A phenylalanine sits on a loop between a valine and two acidic residues, marking one edge of the binding site on [ribosomal protein bS18]-alanine N-acetyltransferase from Gammaproteobacteria. The binder is an 85-residue helical minibinder.

Target sequence: MSVERLSHEALDRVLALEAESSPYCWSRADWQSSLKSDDCFELLNEGQTMAVVAFSVVFDEANLLNIAVPVQAQRRGYARQLLQYCLNHYANNGIKHCFLEVRRSNAAAIALYEKLGFSVIGERKNYYPVTGGREDALVYICRLQQGESEDA

Starting binder: MLKMSPRTIEVLKKSPEARRIYSALVRGVRKGNLSKEELLEIIEDELKGRESEDMGEELRRAKEKDPKGFRKLFKILREELKKQQ

Here is the predicted structure of the unmutated complex.
């Protein structure tokens, strides 16, 4: 398995993949902007994409913006593997924290983030649109440690 | 908004709370939950002393922990956003 950076040429592939993974998909415009300006990565297994992720980086802070796993690959640990890779990558490159927002109702994602070392630090009332109203978001932080010391 | 101006960088170096606020603004804009116009409105309201509910608890905490860093950041962002008009 390997992690590769996504480029703007991946737009149609990423859109098709996310459409199969979640009812809360980013638009074409959102993905197009993110592929141009953000850190976007994919997890490959034998040439096949198992997960995709988008981060923005602000100074020493990473922001998880989106993550998607195609339905055929779900519940096999691919999101965890990709996220762990990215968190380690950022830790080794001077990033101190990673932030995200998650729907309060998304218990599976919350469990995943907590296993990766994220902790809740707050909420944003009515942050996400839903049918007939809006839904709260939980705000999570993960403190990133540079890997085990390699210093002599 | 995608790249930090030199003046923004100087504030973010000195203020962890300003970094947290800037990070939240970037998440809102990049996720499509805030337009540039909405961002400017939030900034103007906060500089006038009127609390914005759009940023929620994260903004409130930053204001409590580092009110000077928060205001400095918002003044810079207001100026930068108005130049883009």
């Amino acid at each position: 398995m390997s992690v590769e950076r996504l480029s703007h040429e991946a737009l149609d592939r990423v859109l098709a993949l996310e459409a199969e993974s979640s009812p809360y998909c980013w638009s074409r415009a959102d993905w197009q902007s993110s592929l141009k300006s953000d850190d976007c990565f994919e997890l490959l297994n034998e040439g096949q994409t198992m997960a995709v992720v988008a981060f923005s980086v602000v100074f020493d802070e990473a922001n998880l913006l989106n993550i998607a796993v195609p339905v055929q690959a779900q519940r096999r640990g691919y999101a965890r593997q990709l996220l762990q890779y990215c968190l380690n990558h950022y830790a080794n490159n001077g990033i101190k924290h990673c932030f995200l927002e998650v729907r309060r109702s998304n218990a599976a994602a919350i469990a995943l983030y907590e296993k990766l070392g994220f902790s809740v630090i707050g909420e944003r009332k009515n942050y996400y649109p839903v049918t007939g109203g809006r839904e709260d978001a939980l705000v999570y932080i993960c403190r990133l440690q540079q890997g085990e010391s390699e210093d002599a | 908004m995608l790249k930090m101006s030199p003046r923004t960088i100087e504030v973010l170096k000195k203020s962890p709370e300003a970094r947290r606020i800037y990070s939240a603004l970037v998440r809102g804009v990049r996720k499509g939950n805030l337009s540039k116009e909405e961002l400017l409105e939030i900034i103007e309201d906060e500089l006038k002393g009127r609390e914005s509910e759009d940023m929620g608890e994260e903004l409130r905490r930053a204001k409590e922990k580092d009110p000077k860093g928060f205001r400095k950041l918002f003044k810079i962002l207001r100026e930068e956003l108005k130049k883009q008009q």

That phenylalanine is target F59. The binder's second helix runs past it and across the neighboring strands toward target Y127 and Y128. All structures and binding changes here are computed, not measured at the bench. Each step makes one binder mutation in the running best, initially the starting design.

## Step 1: R20F

Binder R20, in helix 2, rests against target F99. The R20F variant is predicted to associate less readily than the running best. Its placement is uncertain, so contacts cannot explain the decline.

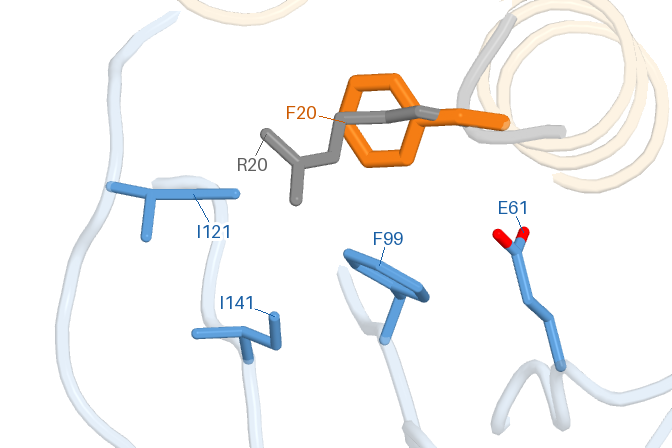
R20F near target E61, F99 and I121, with the old side chain gray, the new one orange and target residues blue. Here and below, any dashes link polar atoms that lie close in one sampled model; only those that persist from model to model count as bonds in the text.

## Step 2: R27W

Binder R27, in helix 2, hydrogen-bonds to target N63, touches F99 and forms a salt bridge with E101. With R27W, predicted engagement is reduced, and no reliable pose emerges. Tryptophan probably cannot replace the charge pairing.

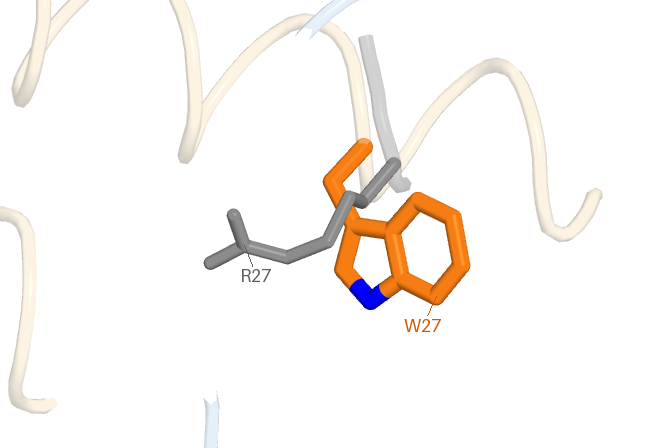
R27W, with the old binder laid onto the new pose.

## Step 3: R19S

Binder R19, also in helix 2, lies against target F59 and pairs with D60. R19S is predicted to be unfavorable for binding. The docking is unresolved, but serine likely lacks both the reach and the charge for these partners.

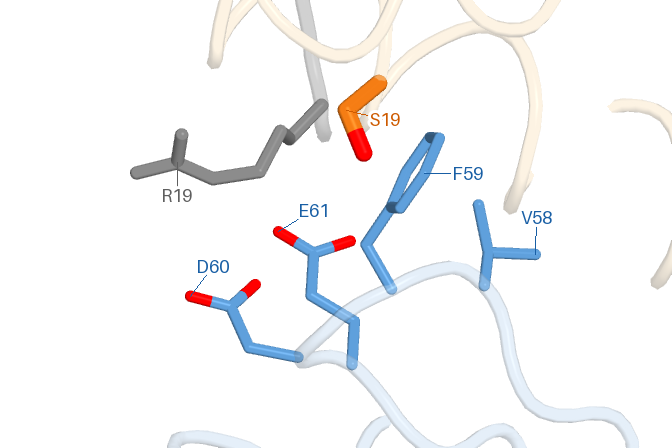
R19S beside target V58, F59, D60 and E61.

## Step 4: R19Y

Tyrosine replaces the same arginine, next to target F59 and D60. Introduce R19Y and the result is a decline in predicted binding. No dependable arrangement appears; a ring seemingly does not compensate for the salt bridge.

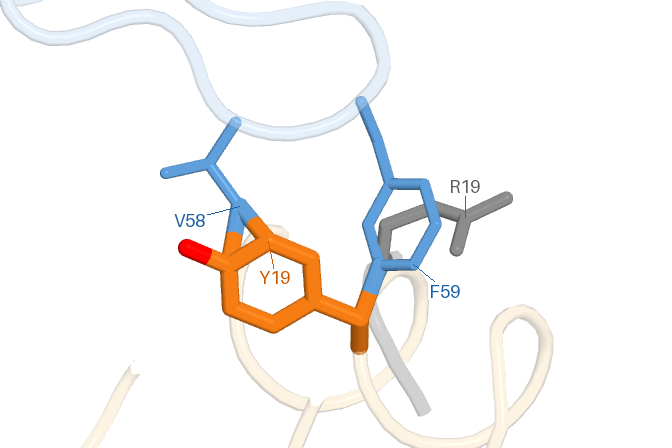
R19Y near target V58 and F59, with the old binder overlaid on the new pose.

## Step 5: I9K

Binder I9, in helix 1, only grazes target F59. I9K is expected to improve binding greatly and becomes the running best.

K9 now lies against target F59, plausibly using its hydrocarbon stem while its charge suits the acidic loop. Elsewhere, binder R20 gains a salt bridge with target E61, and binder R30 a backbone hydrogen bond to target W26, while binder E58 loses its salt bridge with target R124. Part of the gain may therefore come from the whole binder settling differently.

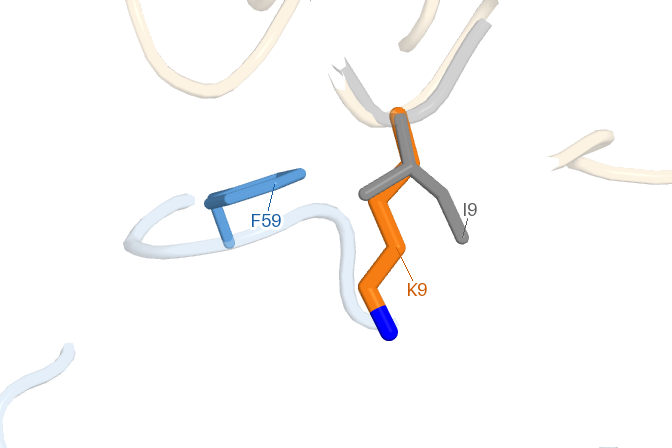
I9K beside target F59, with the old binder superimposed on the new pose.

## Step 6: R30E

Binder R30, late in helix 2, pairs with target D38, touches L65 and makes the backbone hydrogen bond to W26. R30E against the running best gives a large predicted advantage to the running best. The variant cannot be placed reliably, and repulsion from target D38 is a likely cause.

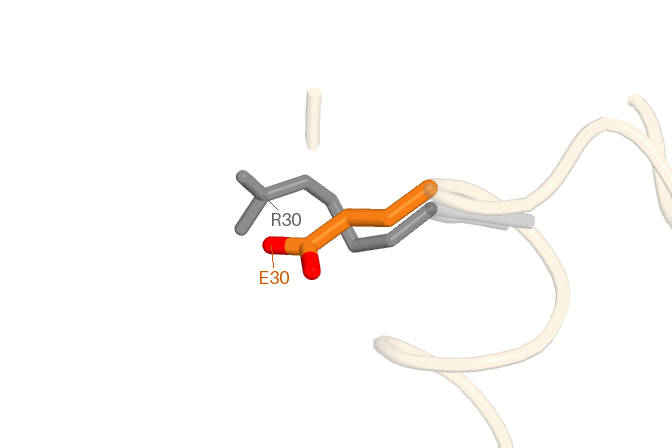
R30E, with the old binder aligned to the new pose.

## Step 7: R27E

Glutamate replaces the arginine that contacts target N63, F99 and E101. The R27E variant is predicted to associate far less readily than the running best. Its pose is doubtful, presumably because an acid would face target E101 where a salt bridge stood.

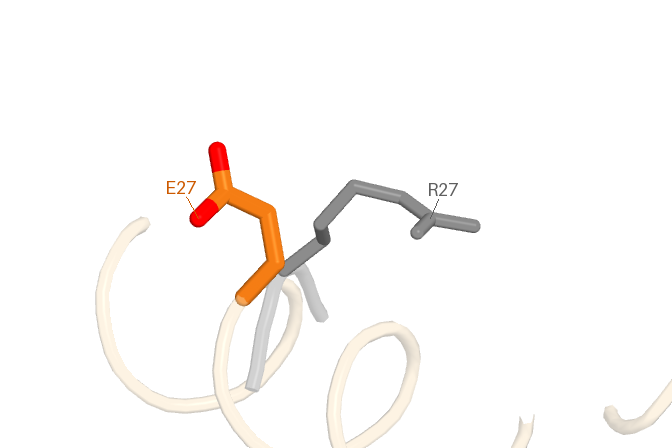
R27E, with the old binder overlaid on the new pose.

## Step 8: R20Y

Binder R20 now touches target F99 and forms a salt bridge with E61. With R20Y, modelled engagement is sharply reduced. There is no trustworthy pose to show why, though tyrosine's hydroxyl may be costly to bury here.

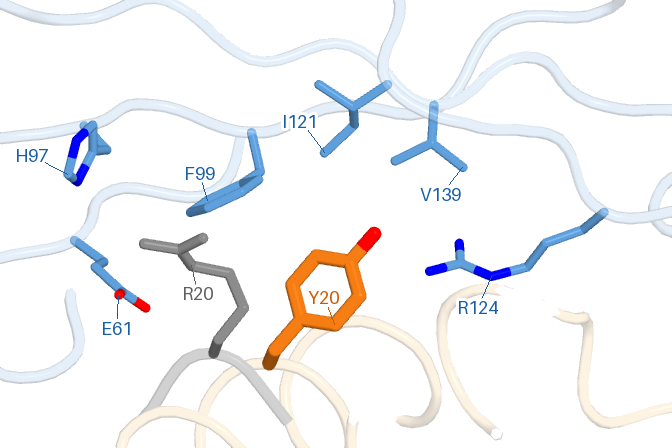
R20Y among target E61, H97, F99, I121, R124 and V139.

## Step 9: R19H

Binder R19 still contacts target F59 and D60. R19H is predicted to be strongly unfavorable for binding. The complex is poorly defined; histidine, shorter and mostly neutral, probably cannot sustain the pairing with target D60.

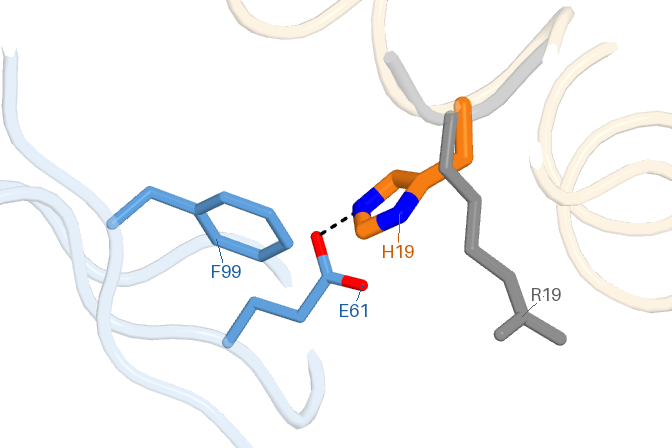
R19H near target E61 and F99, with the old binder laid onto the new pose.

## Step 10: G28Q

Binder G28, in helix 2, makes only glancing contact with target Y127. Introducing G28Q brings a steep decline in predicted binding. The binder finds no convincing position, perhaps because a side chain here crowds the target's tyrosine loop.

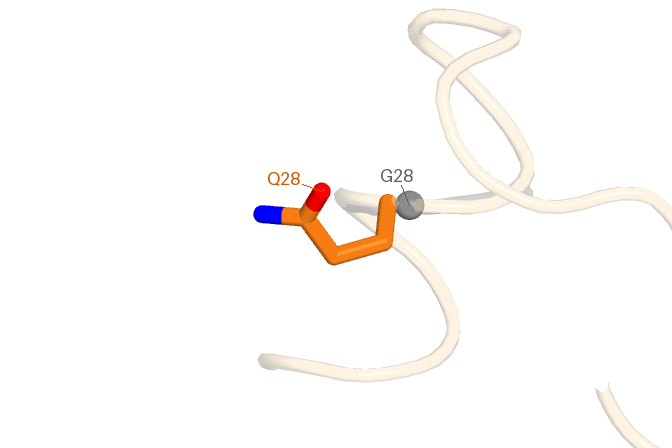
G28Q, with the old binder superimposed on the new pose.

## Step 11: A24Q

Binder A24, midway along helix 2, just brushes target R124. A24Q is expected to weaken binding, so the I9K design stays. Q24 makes fuller contact with target R124, but binder R30 loses its backbone hydrogen bond to target W26. The added bulk may nudge the helix, though the contacts do not settle the cause.

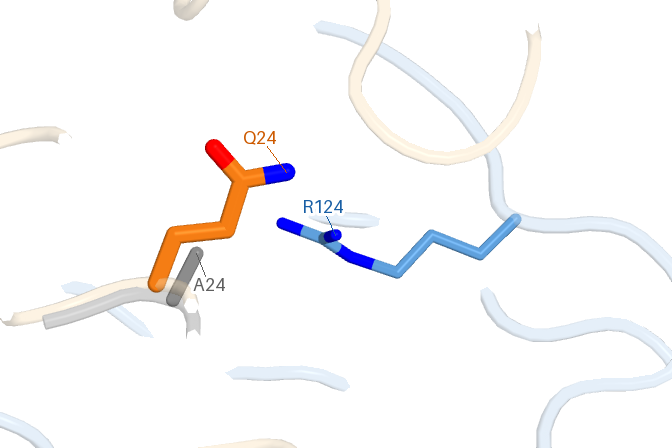
A24Q next to target R124.

## Step 12: R20F

With K9 in place, phenylalanine replaces the arginine touching target E61 and F99. R20F against the running best gives the predicted advantage to the variant, and I9K+R20F carries forward.

F20 nestles against target F99 and I121. This nonpolar contact apparently outweighs losing the salt bridge to target E61 and binder R30's hydrogen bond to target W26. Such a patch could also explain why the more polar tyrosine fares poorly. The same mutation loses in step 1, so its benefit depends on K9, possibly through how the binder sits.

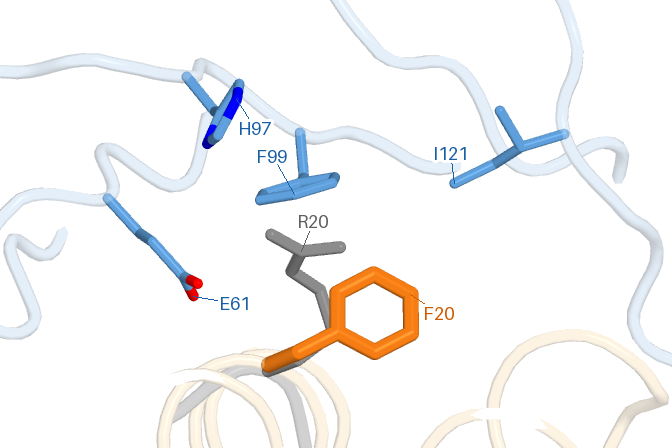
R20F among target E61, H97, F99 and I121.

## Step 13: R30K

Binder R30 pairs with target D38 and leans on L65. The R30K variant is predicted to associate more readily, making I9K+R20F+R30K the running best. K30 keeps both interactions and also fits against target D38 and S56. The slimmer lysine likely sits more snugly while preserving the positive charge.

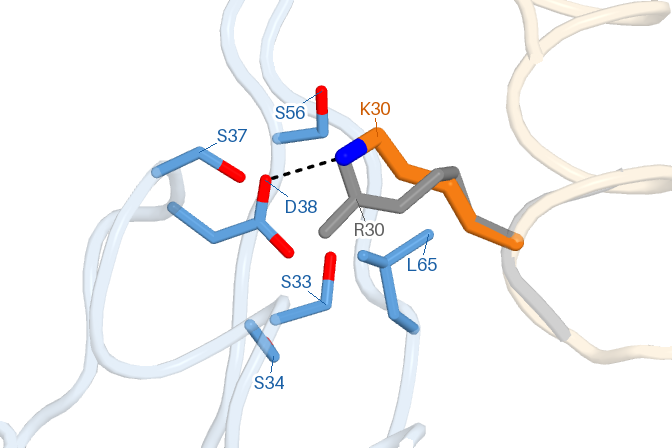
R30K near target S37, D38, S56 and L65.

## Step 14: R19L

Binder R19 now touches target F59 and E61 while pairing with D60. With R19L, computed engagement falls far below the running best.

L19 contacts target V58, F59 and E61, and binder R61 gains a hydrogen bond to the backbone of target I121, but the salt bridge is gone. Serine, tyrosine, histidine and leucine all give up the charge, which suggests that it is the essential feature.

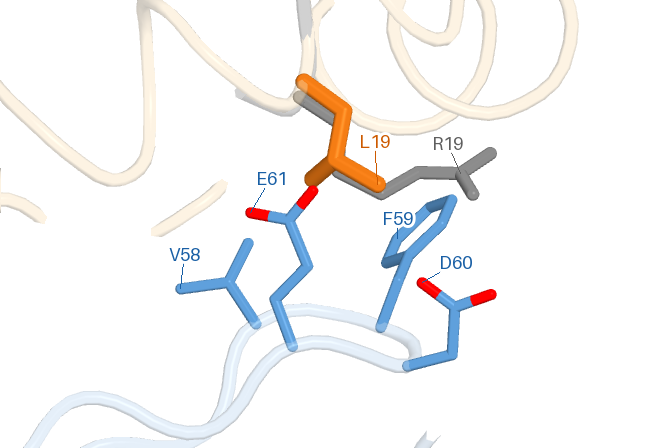
R19L beside target V58, F59, D60 and E61.

## Step 15: K31Y

Binder K31, ending helix 2, touches target L65, pairs with E101, and hydrogen-bonds to Y128 and the E101 backbone. K31Y is predicted to be highly unfavorable for binding.

Y31 hydrogen-bonds to the backbone of target L64 and contacts L65, E101, Y127 and Y128. Binder R19 and K30 both lose some packing. The ring probably cannot repay the loss of lysine's charged network.

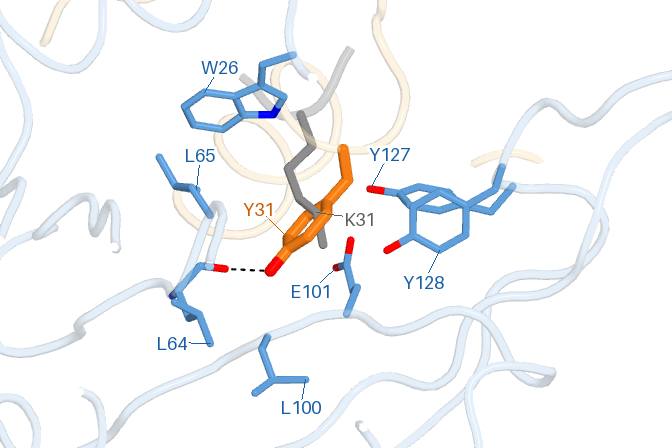
K31Y among target L64, L65, E101, Y127 and Y128.

## Step 16: R27L

Binder R27 retains its contacts with target N63, F99 and E101. R27L is expected to weaken binding severely, and no credible pose results. Together with tryptophan and glutamate, leucine points to a need for arginine's positive, hydrogen-bonding tip.

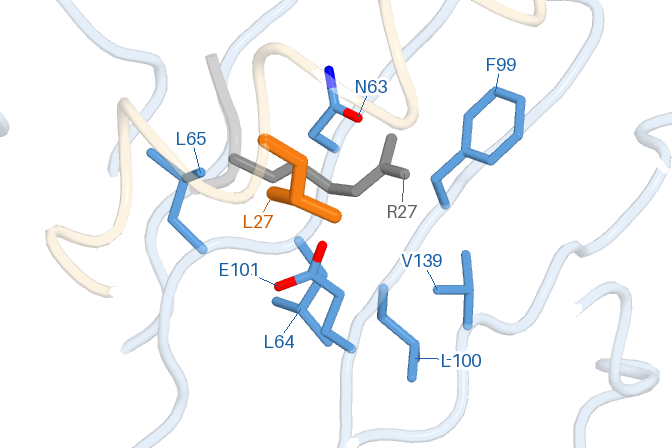
R27L near target N63, L65, F99 and E101.

## What the target favors

The best design overall is I9K+R20F+R30K, predicted to bind far better than the start, with a confidently modelled interface.

Final binder: MLKMSPRTKEVLKKSPEARFIYSALVRGVKKGNLSKEELLEIIEDELKGRESEDMGEELRRAKEKDPKGFRKLFKILREELKKQQ

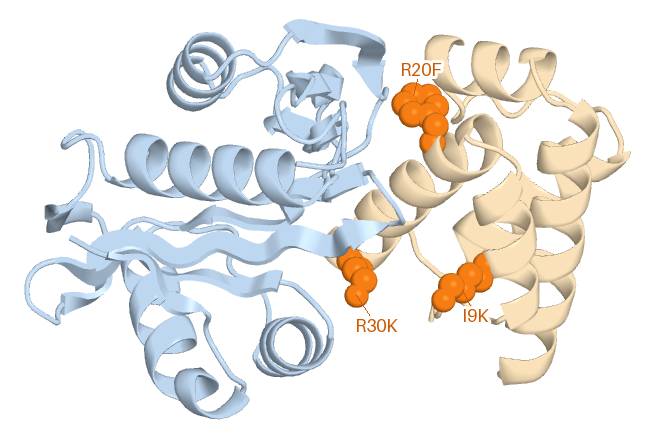
The final complex, with the target pale blue, the binder pale orange and side chains that differ from the start as orange spheres.

The predictions favor a helix that presents positive side chains to the target's acids: binder R19 to target D60, binder R27 and K31 to target E101, and binder K30, preferred over arginine, to target D38. Binder S23 hydrogen-bonds to target E61 and N63, although no step tests it.

They also favor lysine at binder position 9, against target F59, and, once that is present, phenylalanine at position 20, against target F99 and I121. Binder positions 24 and 28 appear best kept small, judging from glutamine alone.

The changes to avoid are removing or reversing the helix's charges at 19, 27, 30 or 31, and placing tyrosine at 20. At 19 and 31, extra packing does not make up for a lost salt bridge in the predicted complexes.